# Mutating a nanobody against a DUF3850 protein

The target was a DUF3850 domain-containing protein from Tunavirinae.

Target sequence: MKRKQHDLKIEPVHFFGVQMGGKKAEFRLNDRDFQEGDVLRLREWHYGDYTGREVSVLITDVTDVTKYINRANADTHNGNNFVMLSFNILPGTLCNKVYV

Starting nanobody (both chains are numbered sequentially, without an antibody scheme): QVQLVESGGGLVQAGGSLRLSCAASESLSSFINVGWFRQAPGPEREFVATIIIAINSIYYRNSVKGRFTISRDNAKNTVYLQMNNMKPEDTAVYYCAALTLNRERSTIDGEYWGQGTQVTVSS

Predicted complex (target, then binder):
């Protein structure tokens, strides 16, 4: 039995927020059926390339926020809902694979 | 090699209580987290509760908050799930699960699962 792990790209400003402990949530289209207990492997991405920094977080809550987003009549996303993924850092998983 | 051994499953009437135990073959401090998942007929496996060990943070699936309590005994290398006010929908095989760290790579190194223990709640 395996829990799901999701690789996600994240911009540097948001990666920094996760690294420093201030950012504990991510807004996403629920195109992968995100569940509590899943792992997000957050890989820093900047101008079309991975920087080599990554960190893993545990999804602790999934809140459907679709009713707050779909105010326009014409917007559909193949029936997928929008979610706020609440998470906490998995200690020791912050790494930097960039070599100088 | 990490081993996780669950115990404490069984049959209980609705409104009753059970306590599950997960005995680890290593110190709990060697894990990133230790927690519980369950698998019922029909639905996919679902998360129940976890402790993130180094920061001592505890999280529950919303449907069990206020009824279930996860705890640990470091001296016994054991994590517990106290299940109160049980409902028929809690019927499942309960699995203990733990993640380990590859400290050199700073990545999740291993994922370990117990054999599972059956919990059945009759109405």
């Amino acid at each position: 039995m395996k829990r799901k792990q999701h690789d996600l790209k994240i911009e540097p400003v948001h990666f920094f927020g996760v690294q420093m402990g201030g950012k504990k949530a991510e807004f996403r289209l629920n195109d992968r059926d995100f569940q509590e207990g899943d792992v997000l492997r957050l890989r820093e991405w900047h101008y079309g390339d991975y920087t080599g920094r990554e960190v893993s977080v545990l999804i602790t809550d999934v809140t459907d926020v679709t009713k707050y987003i779909n105010r326009a009549n014409a917007d559909t996303h193949n029936g997928n809902n929008f979610v706020m993924l609440s998470f906490n850092i998995l200690p020791g998983t912050l790494c930097n694979k960039v070599y100088v | 090699q990490v081993q996780l051994v669950e115990s404490g499953g069984g049959l209980v009437q609705a409104g009753g209580s059970l306590r599950l135990s997960c005995a680890a073959s290593e110190s709990l401090s060697s894990f990133i987290n230790v927690g519980w998942f369950r698998q019922a007929p029909g639905p996919e496996r679902e998360f129940v509760a976890t402790i993130i060990i180094a920061i001592n943070s505890i999280y529950y699936r919303n449907s069990v908050k206020g009824r279930f309590t996860i705890s640990r005994d470091n001296a016994k290398n054991t994590v517990y799930l106290q299940m109160n006010n049980m409902k028929p929908e809690d019927t499942a095989v309960y699995y203990c699960a733990a993640l380990t760290l590859n400290r050199e790579r700073s990545t999740i190194d291993g994922e370990y699962w117990g054999q599972g223990t059956q919990v059945t709640v009759s109405s």

The structures here were computed, and each mutation's effect was inferred from how a model rated the interface, not from measurement.

## CDR3 and its neighbors

Step 1 made the mutation Ala97→Gln in the nanobody's CDR3, where the alanine only grazed the target's Arg3. The variant scored below the starting sequence, which remained the working design. Gln97 found no lasting partner, while the nanobody's Phe37 came away from Arg3, and its Glu111 and Trp113 from the target's Lys2. The longer side chain may have crowded these neighbors.

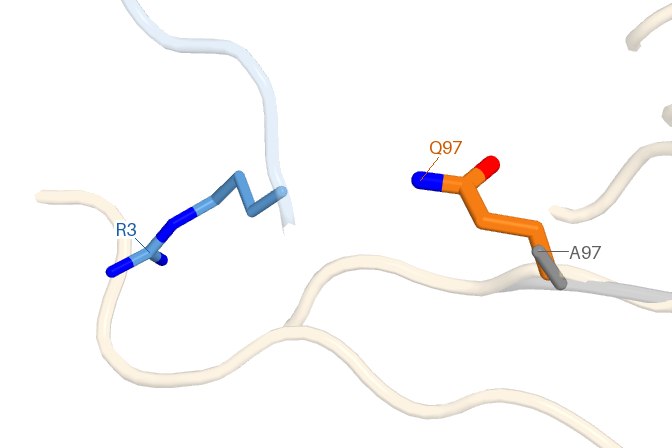
Ala97→Gln near the target's Arg3, with the old side chain in gray, the new one in orange and target residues in blue. Here and below, any dashes link polar atoms that lie close in one sampled model; a bond that most other predictions lack is treated as absent in the text.

Step 2 tried Leu101→Gln, replacing a CDR3 leucine that lay against the target's Gly92. This was expected to reduce affinity sharply. The model could no longer place the nanobody reliably. Glycine leaves the backbone exposed, and a nonpolar side chain probably covers it better than an amide that must give up water to do so.

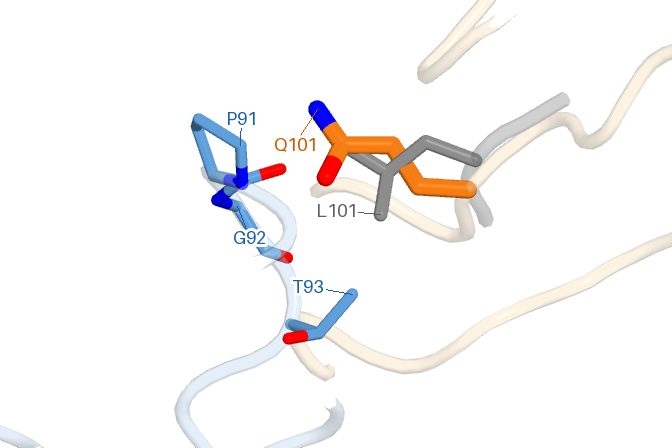
Leu101→Gln beside the target's Pro91, Gly92 and Thr93.

Further along CDR3, Ser106 rested on the target's Thr93 and Cys95, and step 3 introduced Ser106→Asn. The result scored far below the working design, with no dependable binding arrangement. Both residues are polar, so asparagine's extra bulk seems the likelier problem.

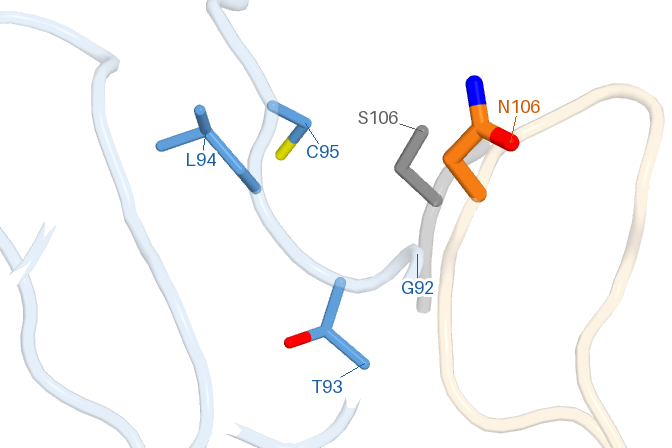
Ser106→Asn laid onto the earlier design's pose, with target residues Gly92 to Cys95.

Step 4 combined Asn33→Leu in CDR1 with Ala97→Val in CDR3. Both original residues brushed the target's Arg3, and Asn33 also reached its Leu58. Together the mutations were expected to reduce affinity, and the complex became uncertain. Each put more hydrocarbon near a charged arginine, but this step could not separate their effects.

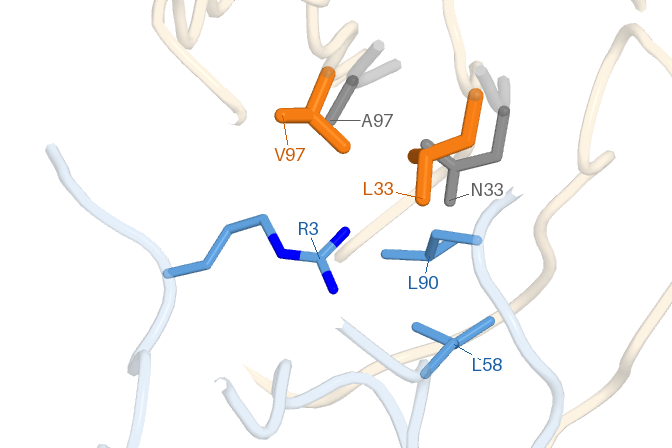
Asn33→Leu and Ala97→Val, with the target's Arg3, Leu58 and Leu90.

Step 5 was Glu111→His. This CDR3 glutamate lay along the target's Lys2 and Arg3, hydrogen-bonding to the backbone of Arg3 and forming a salt bridge with its side chain. Histidine scored far below it and left the nanobody's position unresolved. A mostly neutral ring is probably a poor substitute for a flexible acid beside such a basic stretch.

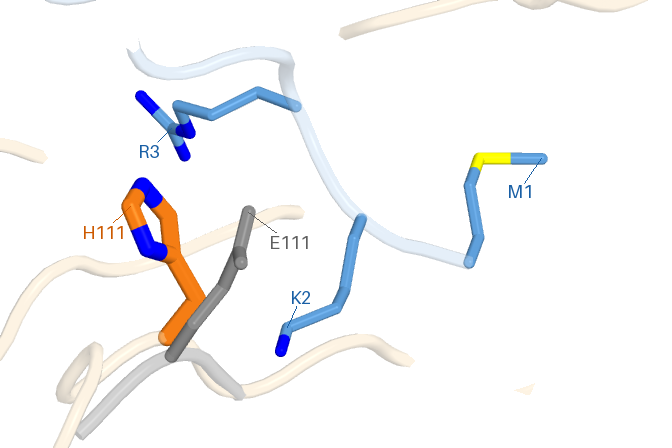
Glu111→His overlaid on the earlier design's pose, next to the target's Met1, Lys2 and Arg3.

Step 6, Ala97→Gly, removed the methyl group from the alanine that skimmed the target's Arg3. The variant scored about level with the working design and was not kept. Gly97 still grazed Arg3. Elsewhere, the nanobody's Asn33 gained a hydrogen bond to Arg3, its Phe37 met the target's Met1, and its Ile52 met the target's Leu58, all without a net benefit. Position 97 apparently needed to be small more than it needed a methyl group.

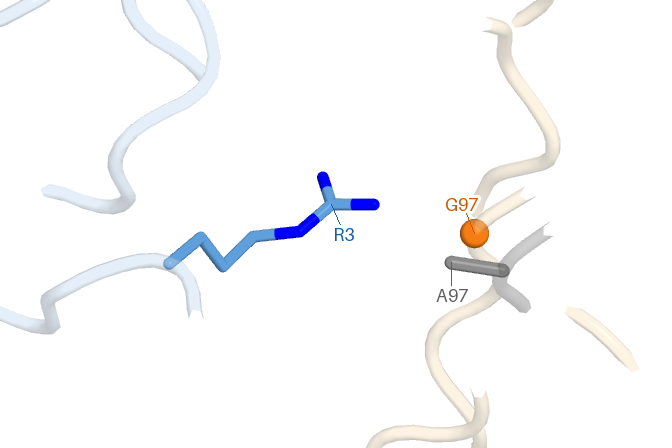
Ala97→Gly near the target's Arg3.

## CDR2 and the residues around the target's Arg3

Step 7 paired Ile52→Lys in CDR2 with Leu99→Gly in CDR3. The isoleucine had leaned on the target's Pro91, and the leucine on its Arg3. A large loss of affinity was predicted, and no trustworthy complex emerged. One mutation put a charge against a nonpolar ring and the other removed a contacting side chain, so either could have been responsible.

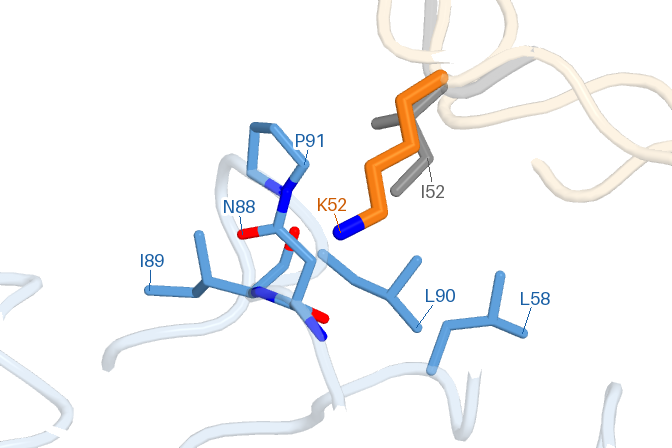
Ile52→Lys placed on the earlier design's pose, with the target's Leu58 and Asn88 to Pro91.

Step 8 made two CDR2 mutations, Thr50→Ala and Tyr59→Leu. Thr50 had only slight contact with the target's Leu58, whereas Tyr59 covered the target's Thr60 and Asn88 and hydrogen-bonded to the latter. The pair scored far below the working design, and the model did not settle on a pose. Leucine offers neither a flat ring nor a side-chain hydrogen bond, a plausible cause, although Thr50→Ala may have contributed.

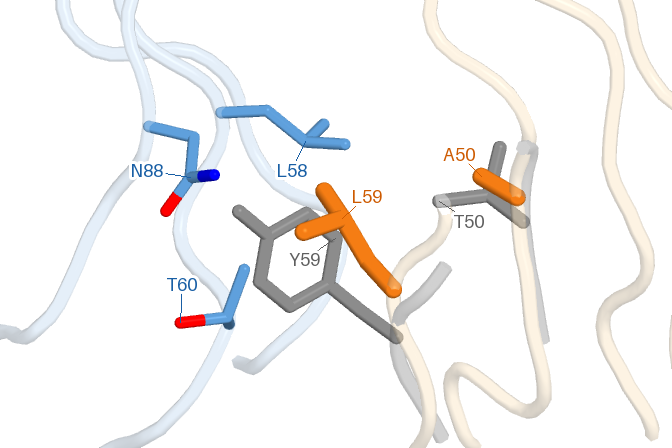
Tyr59→Leu and Thr50→Ala, with the target's Leu58, Thr60 and Asn88.

Step 9 tested Asn33→Leu alone, at the CDR1 position on the fringe of the target's Arg3 and Leu58. It was expected to reduce affinity, and the placement was again unreliable. This mutation was thus enough to cause a loss like that of step 4, leaving the valine's effect there unknown. Position 33 seemed to prefer a polar group near the arginine.

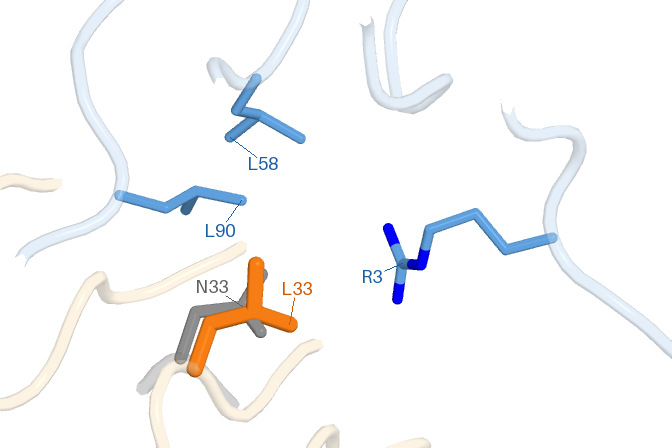
Asn33→Leu among the target's Arg3, Leu58 and Leu90.

In step 10 came Ala98→Pro, at a CDR3 residue that made only glancing contact with the target's Arg3. It scored far below the working design and gave no convincing complex. So slight a contact does not explain the drop. Proline restricts the backbone and lacks an amide hydrogen, so it may have distorted the base of the loop.

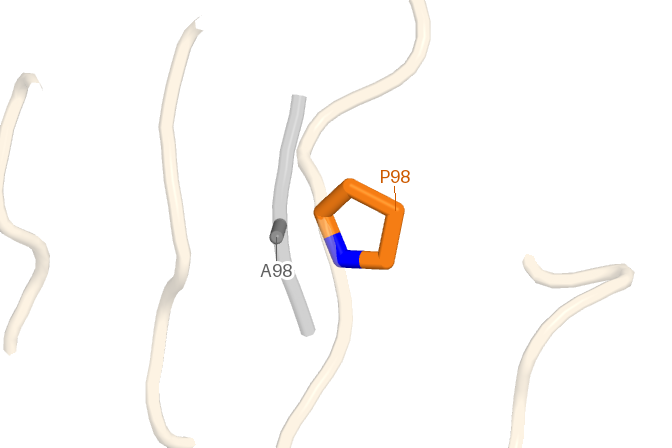
Ala98→Pro, with no target residue close enough to be drawn.

Step 11 joined Ser57→Thr in CDR2 to Glu111→Tyr in CDR3. The serine just reached the target's Asn88, while the glutamate held the target's Lys2 and Arg3. Predicted affinity fell steeply, and the binding mode was left in doubt. Trading the acid for a ring echoed step 5, though the threonine's share could not be isolated.

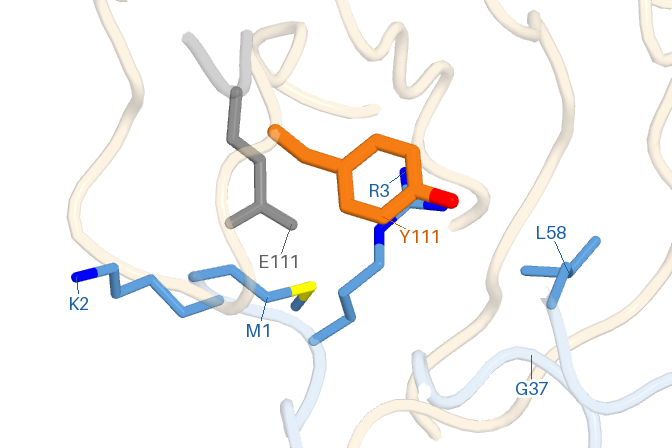
Glu111→Tyr superimposed on the earlier design's pose, with target residues including Met1, Lys2 and Arg3.

Step 12 made the mutation Ile55→Thr, at one of the CDR2 residues resting on the target's Pro91. The variant scored above the starting sequence and became the working design. Thr55 kept only a light touch on the proline, so the contacts do not account for the gain. Perhaps a smaller, more polar residue sat more comfortably at this edge of the patch.

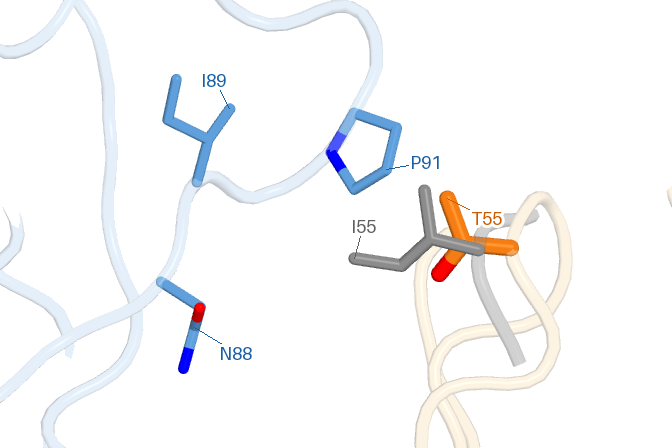
Ile55→Thr beside the target's Asn88, Ile89 and Pro91.

Step 13 tried Asn33→Asp in CDR1, where the asparagine still only brushed the target's Arg3. This was expected to enhance affinity, and it was carried forward alongside Thr55. Asp33 formed a salt bridge with Arg3, while the nanobody's Glu111 lost its own. Aspartate adds a negative charge with almost no change in shape, and it may have been better placed to meet the arginine. That reading also fits leucine's poor showing here.

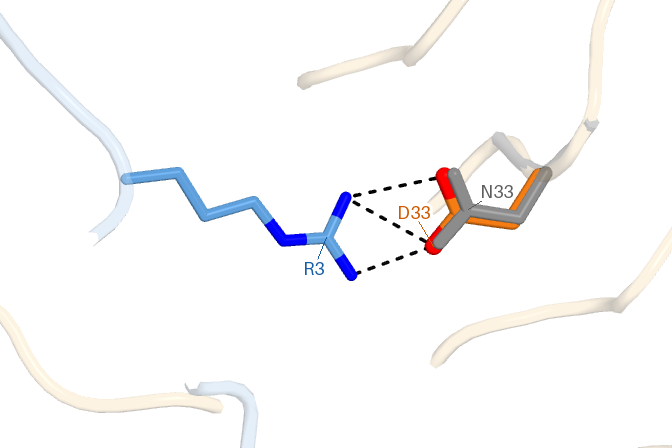
Asn33→Asp facing the target's Arg3.

Step 14 was Glu111→Ile. The glutamate now lacked its salt bridge but still lay against the target's Lys2 and Arg3 and hydrogen-bonded to the Arg3 backbone. Isoleucine scored below the working design. It kept contact with Arg3 but lost both Lys2 and the hydrogen bond, suggesting that Glu111 had been supplying more than an ion pair.

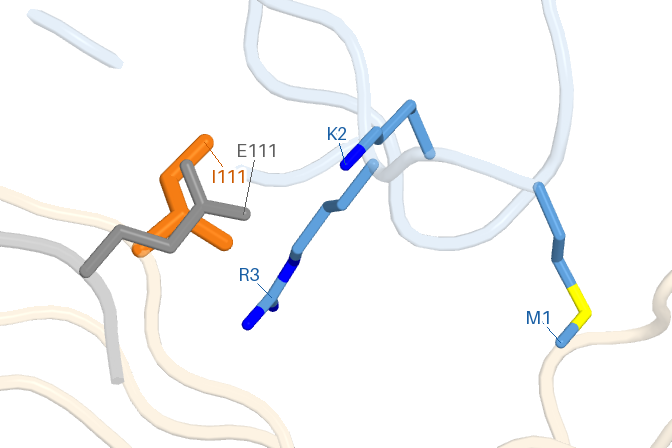
Glu111→Ile alongside the target's Met1, Lys2 and Arg3.

## The target's strands and C-terminal loop

Step 15 combined Tyr59→His in CDR2 with Gly110→Asp in CDR3. The tyrosine sat on the target's Thr60 and Asn88, with a hydrogen bond to Asn88, and the glycine had no persistent target contact. The pair was expected to enhance affinity, and both mutations entered the working design.

His59 preserved the tyrosine's contacts, including a hydrogen bond to Asn88, and added the target's Leu58. Asp110 made no lasting contact. The nanobody's Ile52 also reached the target's Leu90, and its Asn62 gained hydrogen bonds to the target's Glu36, which lost a salt bridge to the nanobody's Arg61. A compact polar ring may have fitted these strands better, but neither mutation was tested alone.

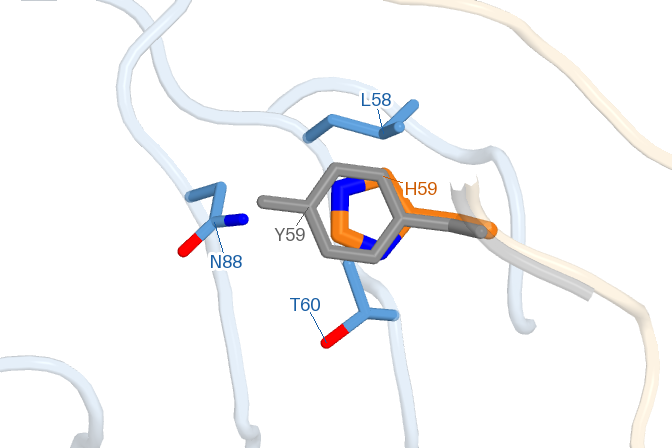
Tyr59→His against the target's Leu58, Thr60 and Asn88.

Step 16 introduced Ile32→Phe in CDR1, where the isoleucine nestled against the target's Leu90. The variant scored far below the working design, and the nanobody shifted. Phe32 touched both Leu90 and the target's Thr93, and the framework gained contacts with target residues Glu36 to Asp38. However, the nanobody's Ile52 and Ala54 left the target's Pro91, and His59 left Thr60. The larger ring seems to have been accommodated at the expense of CDR2.

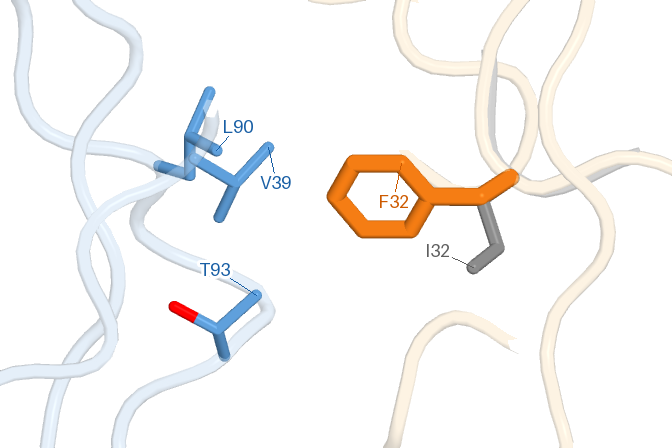
Ile32→Phe with the old binder laid onto the new pose, near the target's Val39, Leu90 and Thr93.

Step 17 tried Thr107→Arg, at a CDR3 residue loosely touching the target's Glu54, Thr93 and Cys95. Predicted affinity was essentially unchanged, and the threonine stayed. Arg107 lay against Glu54 and formed a salt bridge with it, but also came close to the target's Arg41. Attraction and repulsion may have cancelled.

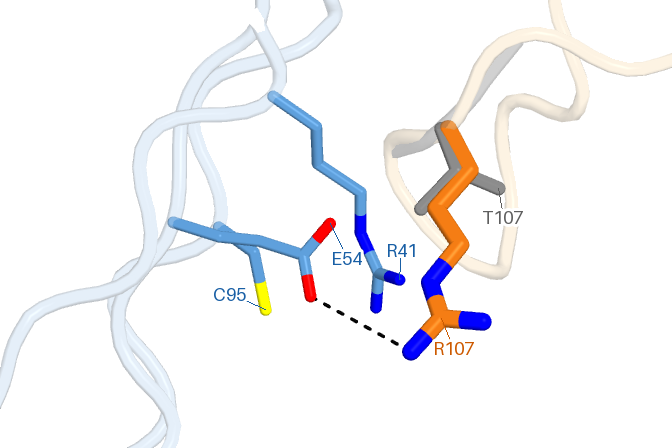
Thr107→Arg with the target's Arg41, Glu54 and Cys95.

With Leu101→His, step 18 revisited the CDR3 leucine, which now covered the target's Gly92 and Thr93. Histidine scored below the working design. It only skimmed the target's Pro91 and Gly92 and no longer rested on Thr93. As with glutamine, a more polar residue appeared unable to match leucine's close fit on this loop.

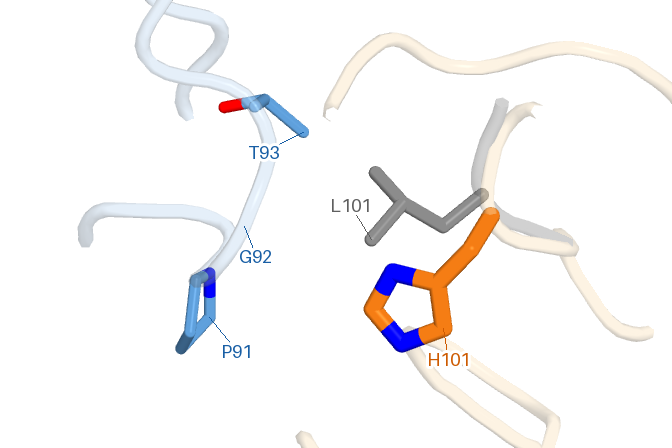
Leu101→His near the target's Pro91, Gly92 and Thr93.

## The target's N-terminus

Step 19 made the mutation Glu111→Phe, replacing the CDR3 acid that ran along the target's Lys2 and Arg3 and hydrogen-bonded to the Arg3 backbone. It was expected to reduce affinity greatly. Phe111 held no stable target contact. The nanobody's Arg45 gained a salt bridge to the target's Asp38, and its Ile108 reached the target's Thr93, but these did not compensate. Every replacement at 111 had removed the carboxylate, and those with rings fared worst, so both chemistry and shape probably mattered.

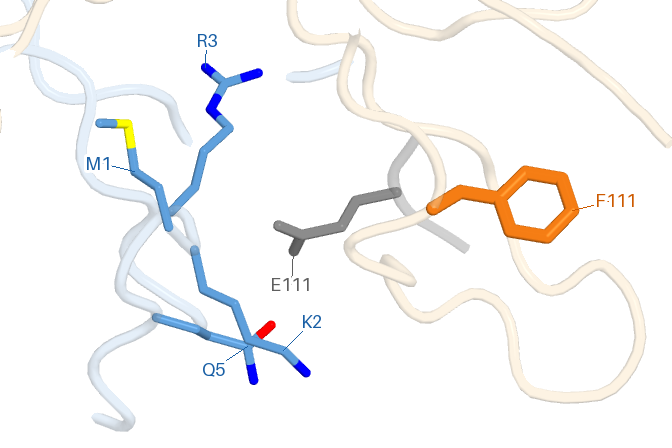
Glu111→Phe with the target's Met1, Lys2, Arg3 and Gln5.

## What this target wants from a binder

The best design overall came from step 15 and carried Asn33→Asp, Ile55→Thr, Tyr59→His and Gly110→Asp. It scored far above the starting nanobody, and its interface was predicted with confidence.

Final sequence: QVQLVESGGGLVQAGGSLRLSCAASESLSSFIDVGWFRQAPGPEREFVATIIIATNSIHYRNSVKGRFTISRDNAKNTVYLQMNNMKPEDTAVYYCAALTLNRERSTIDDEYWGQGTQVTVSS

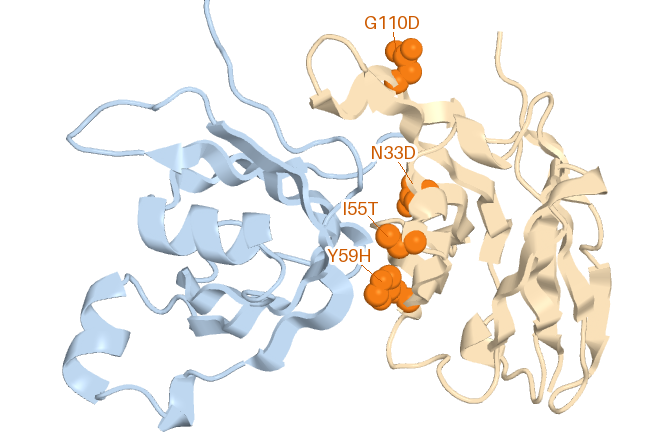
The whole final complex, with the target in pale blue, the nanobody in pale orange and side chains that differ from the start as orange spheres.

At the target's basic N-terminus, the predictions favored acids: nanobody Asp33 for a salt bridge with Arg3, and Glu111 for a hydrogen bond to its backbone. Nanobody Phe37, Arg45, Tyr95, Leu99 and Trp113 surrounded the target's Met1 and Arg3, although none was tested individually. Nearby, nanobody position 97 did best with alanine or glycine, and proline was strongly disfavored at 98.

Along the target's loop from Leu90 to Cys95, the modelled interface relied on modestly sized nonpolar side chains at nanobody positions 32, 52, 54 and 101. The predictions favored isoleucine over phenylalanine at 32, leucine over polar residues at 101, a small serine at 106, and threonine over isoleucine at 55.

On the target's strands, nanobody position 59 appeared to need a ring able to hydrogen-bond to the target's Asn88, with histidine favored when accompanied by Asp110. Nanobody Phe47 and Asn62 completed the interface around the target's Glu36.

The predictions argued against replacing Glu111, putting leucine at 33, or adding bulk at 32, 97 and 106. They also gave no reward for an arginine at 107, whose new salt bridge came with a like charge close by.